Side-chain replacements in a minibinder against a Streptomyces tautomerase-domain protein

The target is a 4-oxalocrotonate tautomerase domain-containing protein from Streptomyces.

Target sequence: MPHFTVHISEAALDETAEEGLIRRLADAVGSVYGKQFSRLVAVDLIGIPQRRRGIGGKPTDHLAPNITLSLREAAYRHPDVPNAPARLITAITDAVADVLGEQTREQVTVGLLSVPEGRSGTGGRVA

Starting binder sequence: DRERREEFYREEFEELLRHYGLEDFDVDEEFEEFREAVEEGDEERLLDIFGDDEVEAELEELYGEDEPSIGRVIALLILLPAPQ

The two are predicted to dock like this:
Amino acid sequence: MPHFTVHISEAALDETAEEGLIRRLADAVGSVYGKQFSRLVAVDLIGIPQRRRGIGGKPTDHLAPNITLSLREAAYRHPDVPNAPARLITAITDAVADVLGEQTREQVTVGLLSVPEGRSGTGGRVA
Amino acid sequence: DRERREEFYREEFEELLRHYGLEDFDVDEEFEEFREAVEEGDEERLLDIFGDDEVEAELEELYGEDEPSIGRVIALLILLPAPQ
């Protein structure tokens, strides 16, 4: 299951941003793999309060959005989906900028994580 | 390029069989059965291999629009949650 973890300023999360991020991040995955696949996407929004982010050993008010997408490795290598990693990074960045405002685009960071064979589980079973 | 595509499908299909609890099968034989089922639109045979309520629902959607390629079915299985 494609899974987003979004770390973002708590102050940026309101009902509009929450709904927009959940929908637009799902559609970002769908834009790369096929629109049907948007409905498979899970999104967790994690608001970071002021002073709960540190940079260089100091608390900071700079809470640029950090987006992590987790997929099985094969999704990034699929031959029918050329350049999937680059396309995902672009689509995710566009989605965040569309919801939170264009001024956030240059600050958005995206990480693409791979889940190798045998490294996911459900109900206490490797799956 | 066509050979590389087929190699990916076969390798990923083998990994998917393990995710769905299959053991000690002839991978080449199972892959050819899978290929035939996809091409014939035989969803029942696909569910014999990958039986799961979510797989069934998504296959029904996929086949309801157009006959999917092997690559699309594999993308679906890669993106679905682990079987229950």

All structures and changes in binding described here are computed predictions, not laboratory observations.

1. The first mutant carries E15V and A82P. Binder E15, in helix 1, lies near the like-charged target E117, and A82, in the C-terminal loop, rests against target A127. With both replacements installed, the binder is predicted to be superior, and it becomes the working design. V15 packs against target E117, and P82 reaches target T122 as well as A127, although binder E12 loses its salt bridge to target R72. Relief of charge repulsion and a stiffer tail are both plausible causes, which this pair cannot separate.

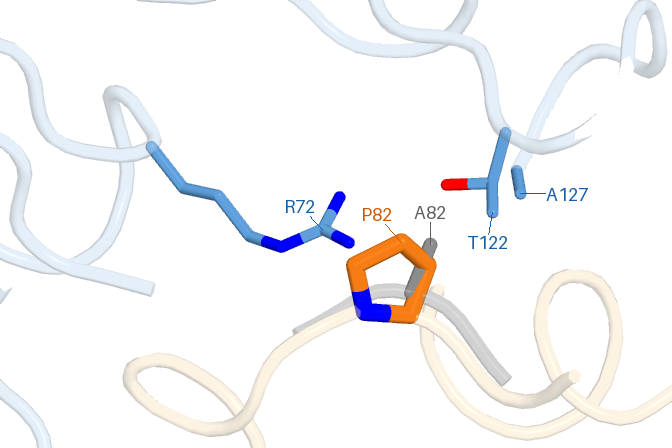
A82P beside target R72, T122 and A127, with the old side chain in gray, the new one in orange and target residues in blue. Here and below, any dashes link polar atoms that lie close in one sampled model; the text goes by what most predictions agree on, which may be fewer bonds.

2. This mutant combines E12K, E58G, R72K and P82A. Binder E12 touches target A74, while E58, in helix 4, hydrogen-bonds to target Q36, pairs with R39 and contacts L40. Binder R72, in helix 5, only grazes the target, and P82 meets target T122 and A127. The variant is predicted to bind worse and is set aside. K12 gains a salt bridge to target E117, but G58 retains almost no contact and A82 keeps only target T122. These losses may outweigh the gain, even though binder E54 takes over the pairing with target R39.

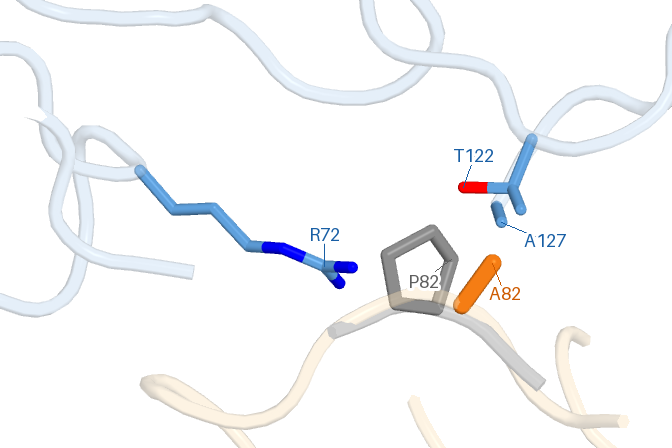
P82A with target R72, T122 and A127.

3. L79F changes a helix 5 leucine that lies against target Y33 and F37 and shares a backbone hydrogen bond with target M1. There is reason to expect that it makes binding neither stronger nor weaker, so the working design stands. F79 keeps those contacts and adds target P2, V29 and A75, while binder L80 loses its own backbone bond to target M1. This hydrophobic pocket appears to have room for a ring, with the extra packing perhaps offset by the lost bond.

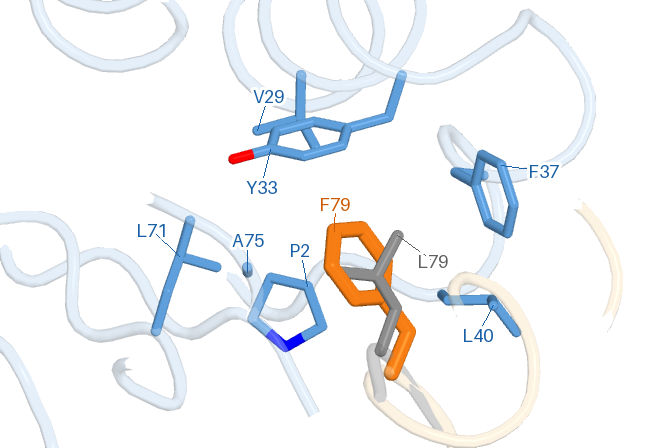
L79F among target P2, V29, Y33, F37 and A75.

4. H19Y replaces a helix 1 histidine that contacts target R72 and A127. Compared with the working design, the mutant is computed to be about equivalent, and it is not adopted. Y19 preserves both contacts and adds a hydrogen bond to the backbone of target G118. That bond may bring little net benefit because its partners could otherwise bond to water.

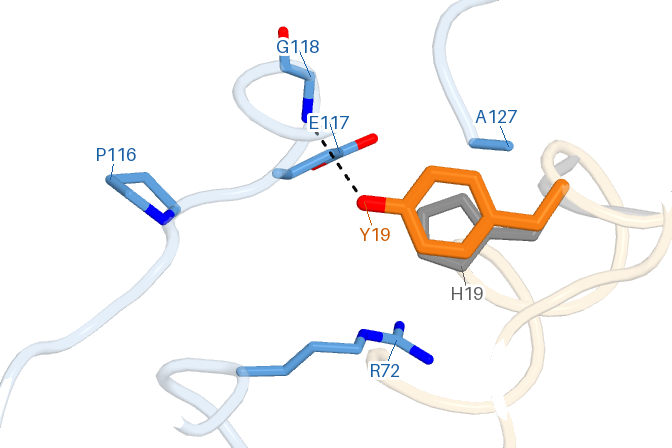
H19Y with target R72, E117, G118 and A127.

5. R5M and L62N are tested together. Binder R5, in helix 1, lies against target P79 and forms a salt bridge with D80; binder L62, in helix 4, touches target Q36. With these replacements, the binder is predicted to be far inferior, and both are dropped. No reliable bound arrangement emerges, so the new contacts are unknown. Methionine cannot form the salt bridge, and asparagine is more polar and less suited to a helix than leucine, so either could be responsible.

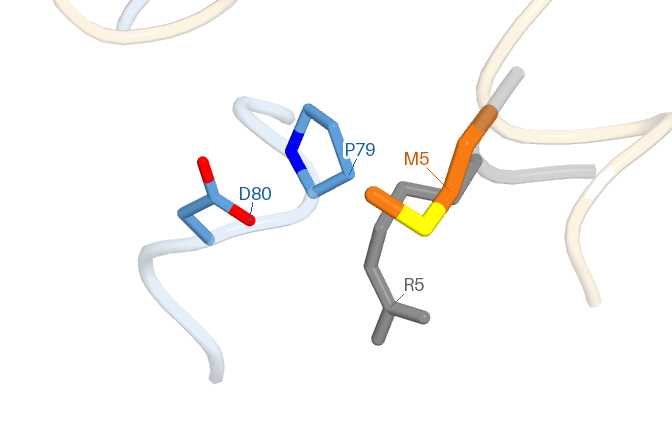
R5M with target P79 and D80.

6. G71H and R72V alter adjacent residues in helix 5. The backbone of binder G71 hydrogen-bonds to target H78, and binder R72 brushes target Q36, F37 and D80. The variant is expected to bind far worse and is discarded. Its position on the target is uncertain. A histidine may obstruct the close approach that glycine allows, or the branched valine may unsettle the helix.

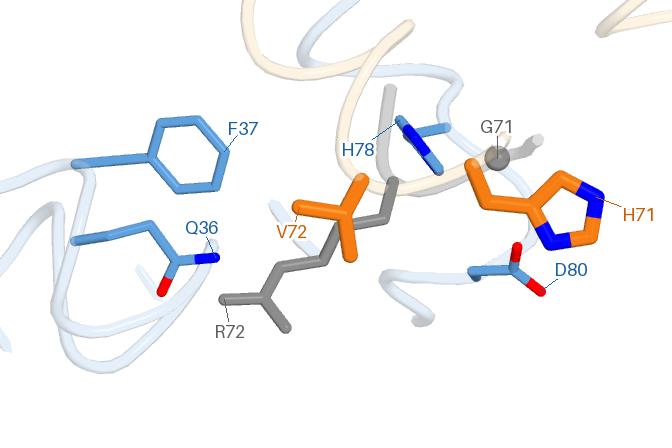
G71H and R72V with target Q36, F37, H78 and D80.

7. This mutant carries V15W, E61V, G71N and P81R. Binder V15 contacts target E117, E61 in helix 4 lies along target R39, G71 bonds to target H78, and P81 in the tail touches target M1. There is reason to expect much weaker binding from this set, and none of it is kept. The complex cannot be modelled with confidence. Added bulk at binder position 15 or 71 could crowd the interface, and this is another unfavorable mutant lacking G71, but no single cause is isolated.

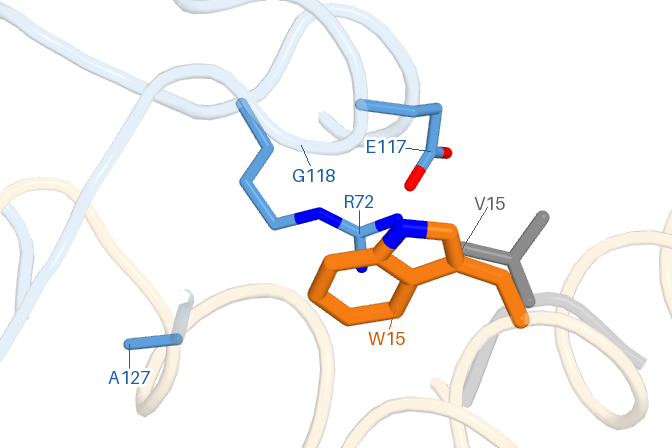
V15W with target R72, E117, G118 and A127.

8. E61F and L62F place aromatic rings in helix 4, where binder E61 contacts target R39 and L62 contacts target Q36. Relative to the working design, predicted binding is worse, and the pair is not retained. F61 touches target Q36 and R39, F62 touches target Q36 and F37, and binder E12 gains a salt bridge to target R77. These added contacts do not explain the decline, though large nonpolar rings may be poor partners for glutamine and arginine here.

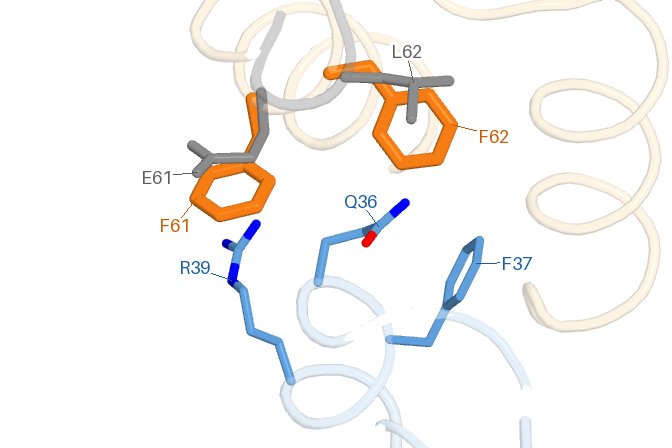
E61F and L62F with target Q36, F37 and R39.

9. H19E, L62S, I78Y and L79Y are introduced together. Binder H19 meets target R72 and A127, and L62 meets target Q36. In helix 5, I78 sits against target A74 and A75, and L79 against target Y33 and F37. With all four installed, the binder is predicted to be greatly inferior, leaving the working design unchanged. There is no dependable structure to inspect. Phenylalanine is tolerated at position 79, so a ring there is unlikely to be the whole problem; a buried hydroxyl, crowding by adjacent tyrosines or either other replacement could contribute.

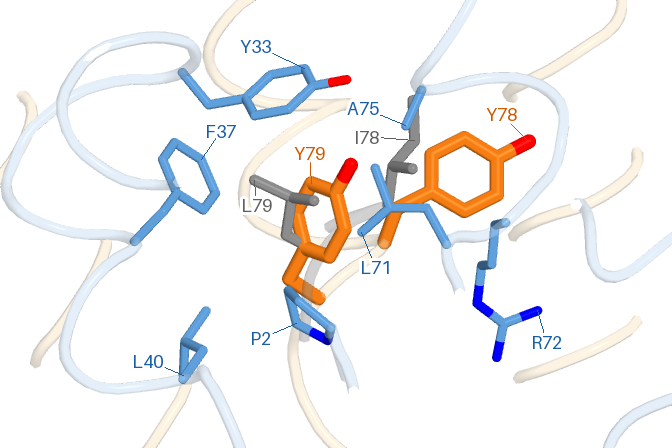
L79Y and I78Y with target P2, Y33, F37, R72 and A75.

10. This mutant combines F8W, H19Y, A75T and L79F. Binder F8, in helix 1, contacts target A74, R77, H78 and P79, while binder A75, in helix 5, scarcely reaches target H78. H19 lies against target R72 and A127, and L79 against target Y33 and F37. The variant is predicted to bind better and becomes the working design. W8 hydrogen-bonds to the backbone of target A74, and Y19 to that of target G118. T75 bonds to target H78 and packs against Y33 and F37, and F79 adds target P2. Binder I78 loses its packing, and L80 its bond to target M1. Since H19Y and L79F are each neutral alone, the gain may come from W8 or T75, which both pair packing with a hydrogen bond, or from the combination.

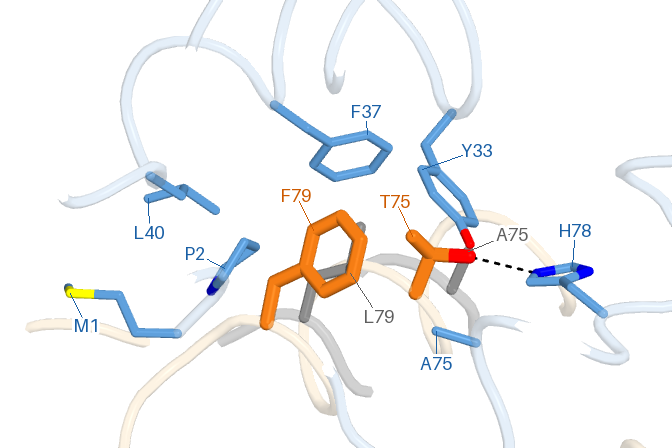
L79F and A75T with target M1, P2, Y33, F37 and H78.

11. L76Y replaces a helix 5 leucine that rests on target F37. There is reason to expect that it makes binding much weaker, so leucine stays. Y76 contacts target Q36, F37 and L40 and hydrogen-bonds to R39. However, binder E58 loses target L40, and binder L62 and R72 both lose their contacts with target Q36. The larger side chain probably gains its contacts by displacing its neighbors.

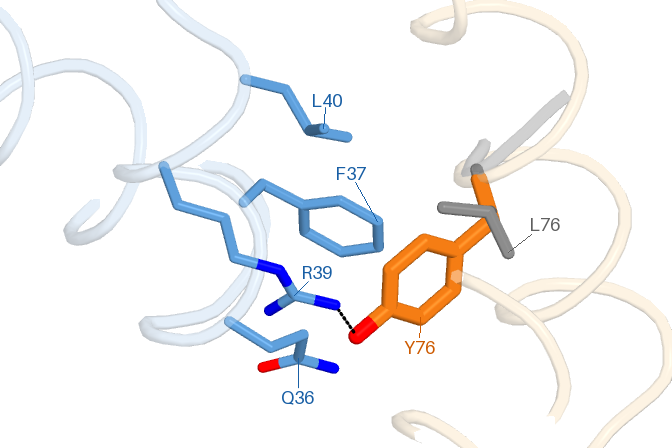
L76Y with target Q36, F37, R39 and L40.

12. Y9T and E58D shorten two side chains. Binder Y9, in helix 1, touches and hydrogen-bonds to target D80, while E58 pairs with target R39 and contacts L40. Set against the working design, the mutant is computed to bind far worse and is rejected. No trustworthy placement is obtained. Threonine may fall short of target D80, and aspartate, despite keeping the charge, may lack the reach for target R39 and L40.

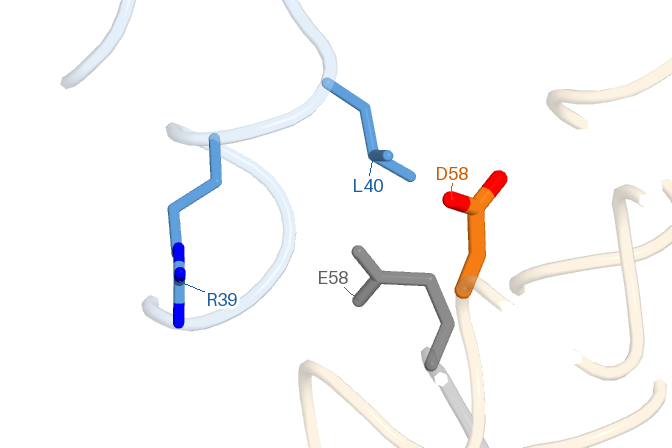
E58D with target R39 and L40.

13. R5M and E12V both lie in helix 1. Binder R5 contacts target P79 and pairs with D80, while binder E12 contacts target A74 and pairs with R77. With the two installed, the binder is predicted to be far inferior, and neither is carried forward. The binding mode is unresolved. Removing two salt bridges is a plausible cause. R5M is common to two large declines, but it is tested alone in neither.

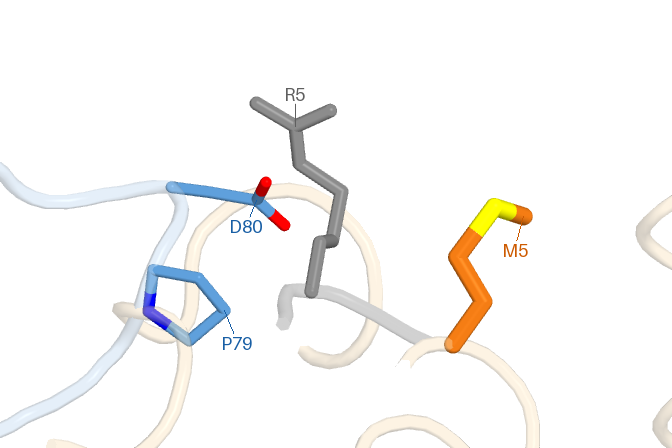
R5M overlaid on the earlier design's pose, with target P79 and D80.

14. P68V and P83T replace two binder loop prolines, neither in steady contact with the target. The variant is predicted to bind better and is adopted as the working design. Neither new residue makes a steady contact in this mutant, and the only addition is between binder Y19 and target V126. The contacts offer little explanation; freer loops may let the binder settle more comfortably.

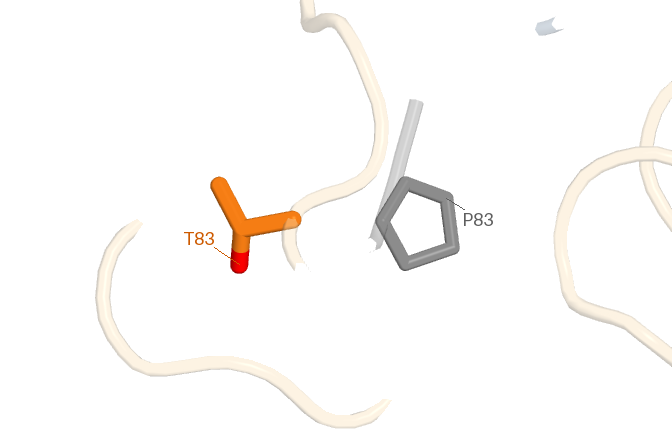
P83T, with no target residue near enough to be drawn.

15. W8D and E65D are tested together. Binder W8 lies against target A74, H78 and P79, and E65, in a loop, skims target Q36. There is reason to expect much weaker binding, and the pair is dropped. The mutant cannot be placed reliably on the target. Exchanging a broad aromatic surface for a small charged group seems the likelier cause, although the milder E65D is not excluded.

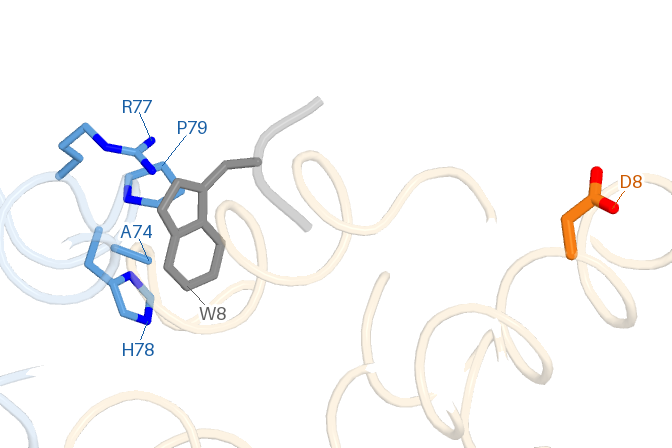
W8D overlaid on the earlier design's pose, with target A74, R77, H78 and P79.

16. P81L replaces a tail proline that touches target M1. Compared with the working design, the mutant is computed to bind better, and it is kept. L81 forms a backbone hydrogen bond with target M1 and packs against target R72. Binder F79 gains target V29, Y19 trades target R72 and G118 for R125, and I78 loses a backbone bond to target R72. Leucine has the backbone NH that proline lacks, which probably permits the new bond.

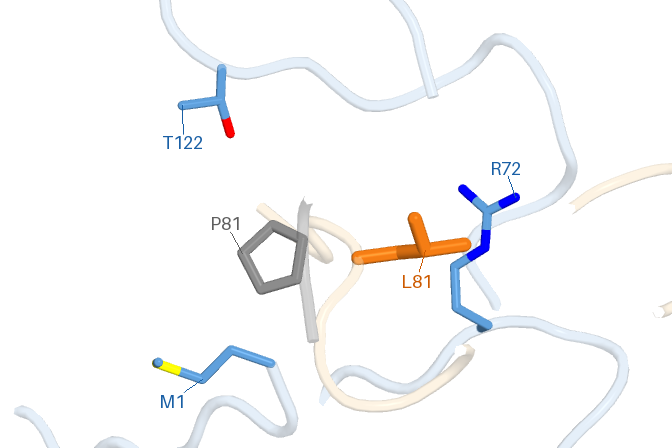
P81L with target M1, R72 and T122.

The best design overall is mutant 16, which carries F8W, E15V, H19Y, P68V, A75T, L79F, P81L, A82P and P83T. It is predicted to bind far better than the starting binder, and its interface is modelled with confidence.

Final binder sequence: DRERREEWYREEFEVLLRYYGLEDFDVDEEFEEFREAVEEGDEERLLDIFGDDEVEAELEELYGEDEVSIGRVITLLIFLLPTQ

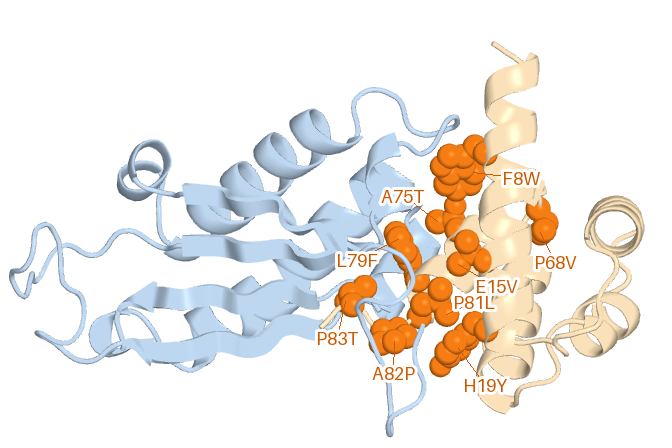
The whole final complex, with the target in pale blue, the binder in pale orange and side chains that differ from the start as orange spheres.

The predictions favor a binder whose helix 5 covers the hydrophobic patch around target Y33, F37 and L40. That means leucine at binder positions 76 and 80, phenylalanine or leucine at 79, and a small residue such as threonine at 75, which can also bond to target H78. In helix 1, they favor a large aromatic at position 8 against target A74, H78 and P79, tyrosine at 9 for target D80, a compact uncharged residue at 15 beside target E117, and tyrosine or histidine at 19. In helix 4, glutamate at 58 suits target R39, and leucine at 62 suits target Q36.

In the binder's loops, the preference for proline depends on position. It is present at 82, against target A127, but gives way at 68, 81 and 83. In the final complex, binder L81 and T83 both hydrogen-bond to the backbone of target M1.

The predictions disfavor tyrosine at binder position 76 and paired phenylalanines at 61 and 62, despite the contacts they add. They also disfavor mutants that remove binder R5 or G71, or shorten the side chain at 8, 9 or 58. Most of these preferences are inferred from combined replacements; only the benefit of P81L and the cost of L76Y are tied to a single change.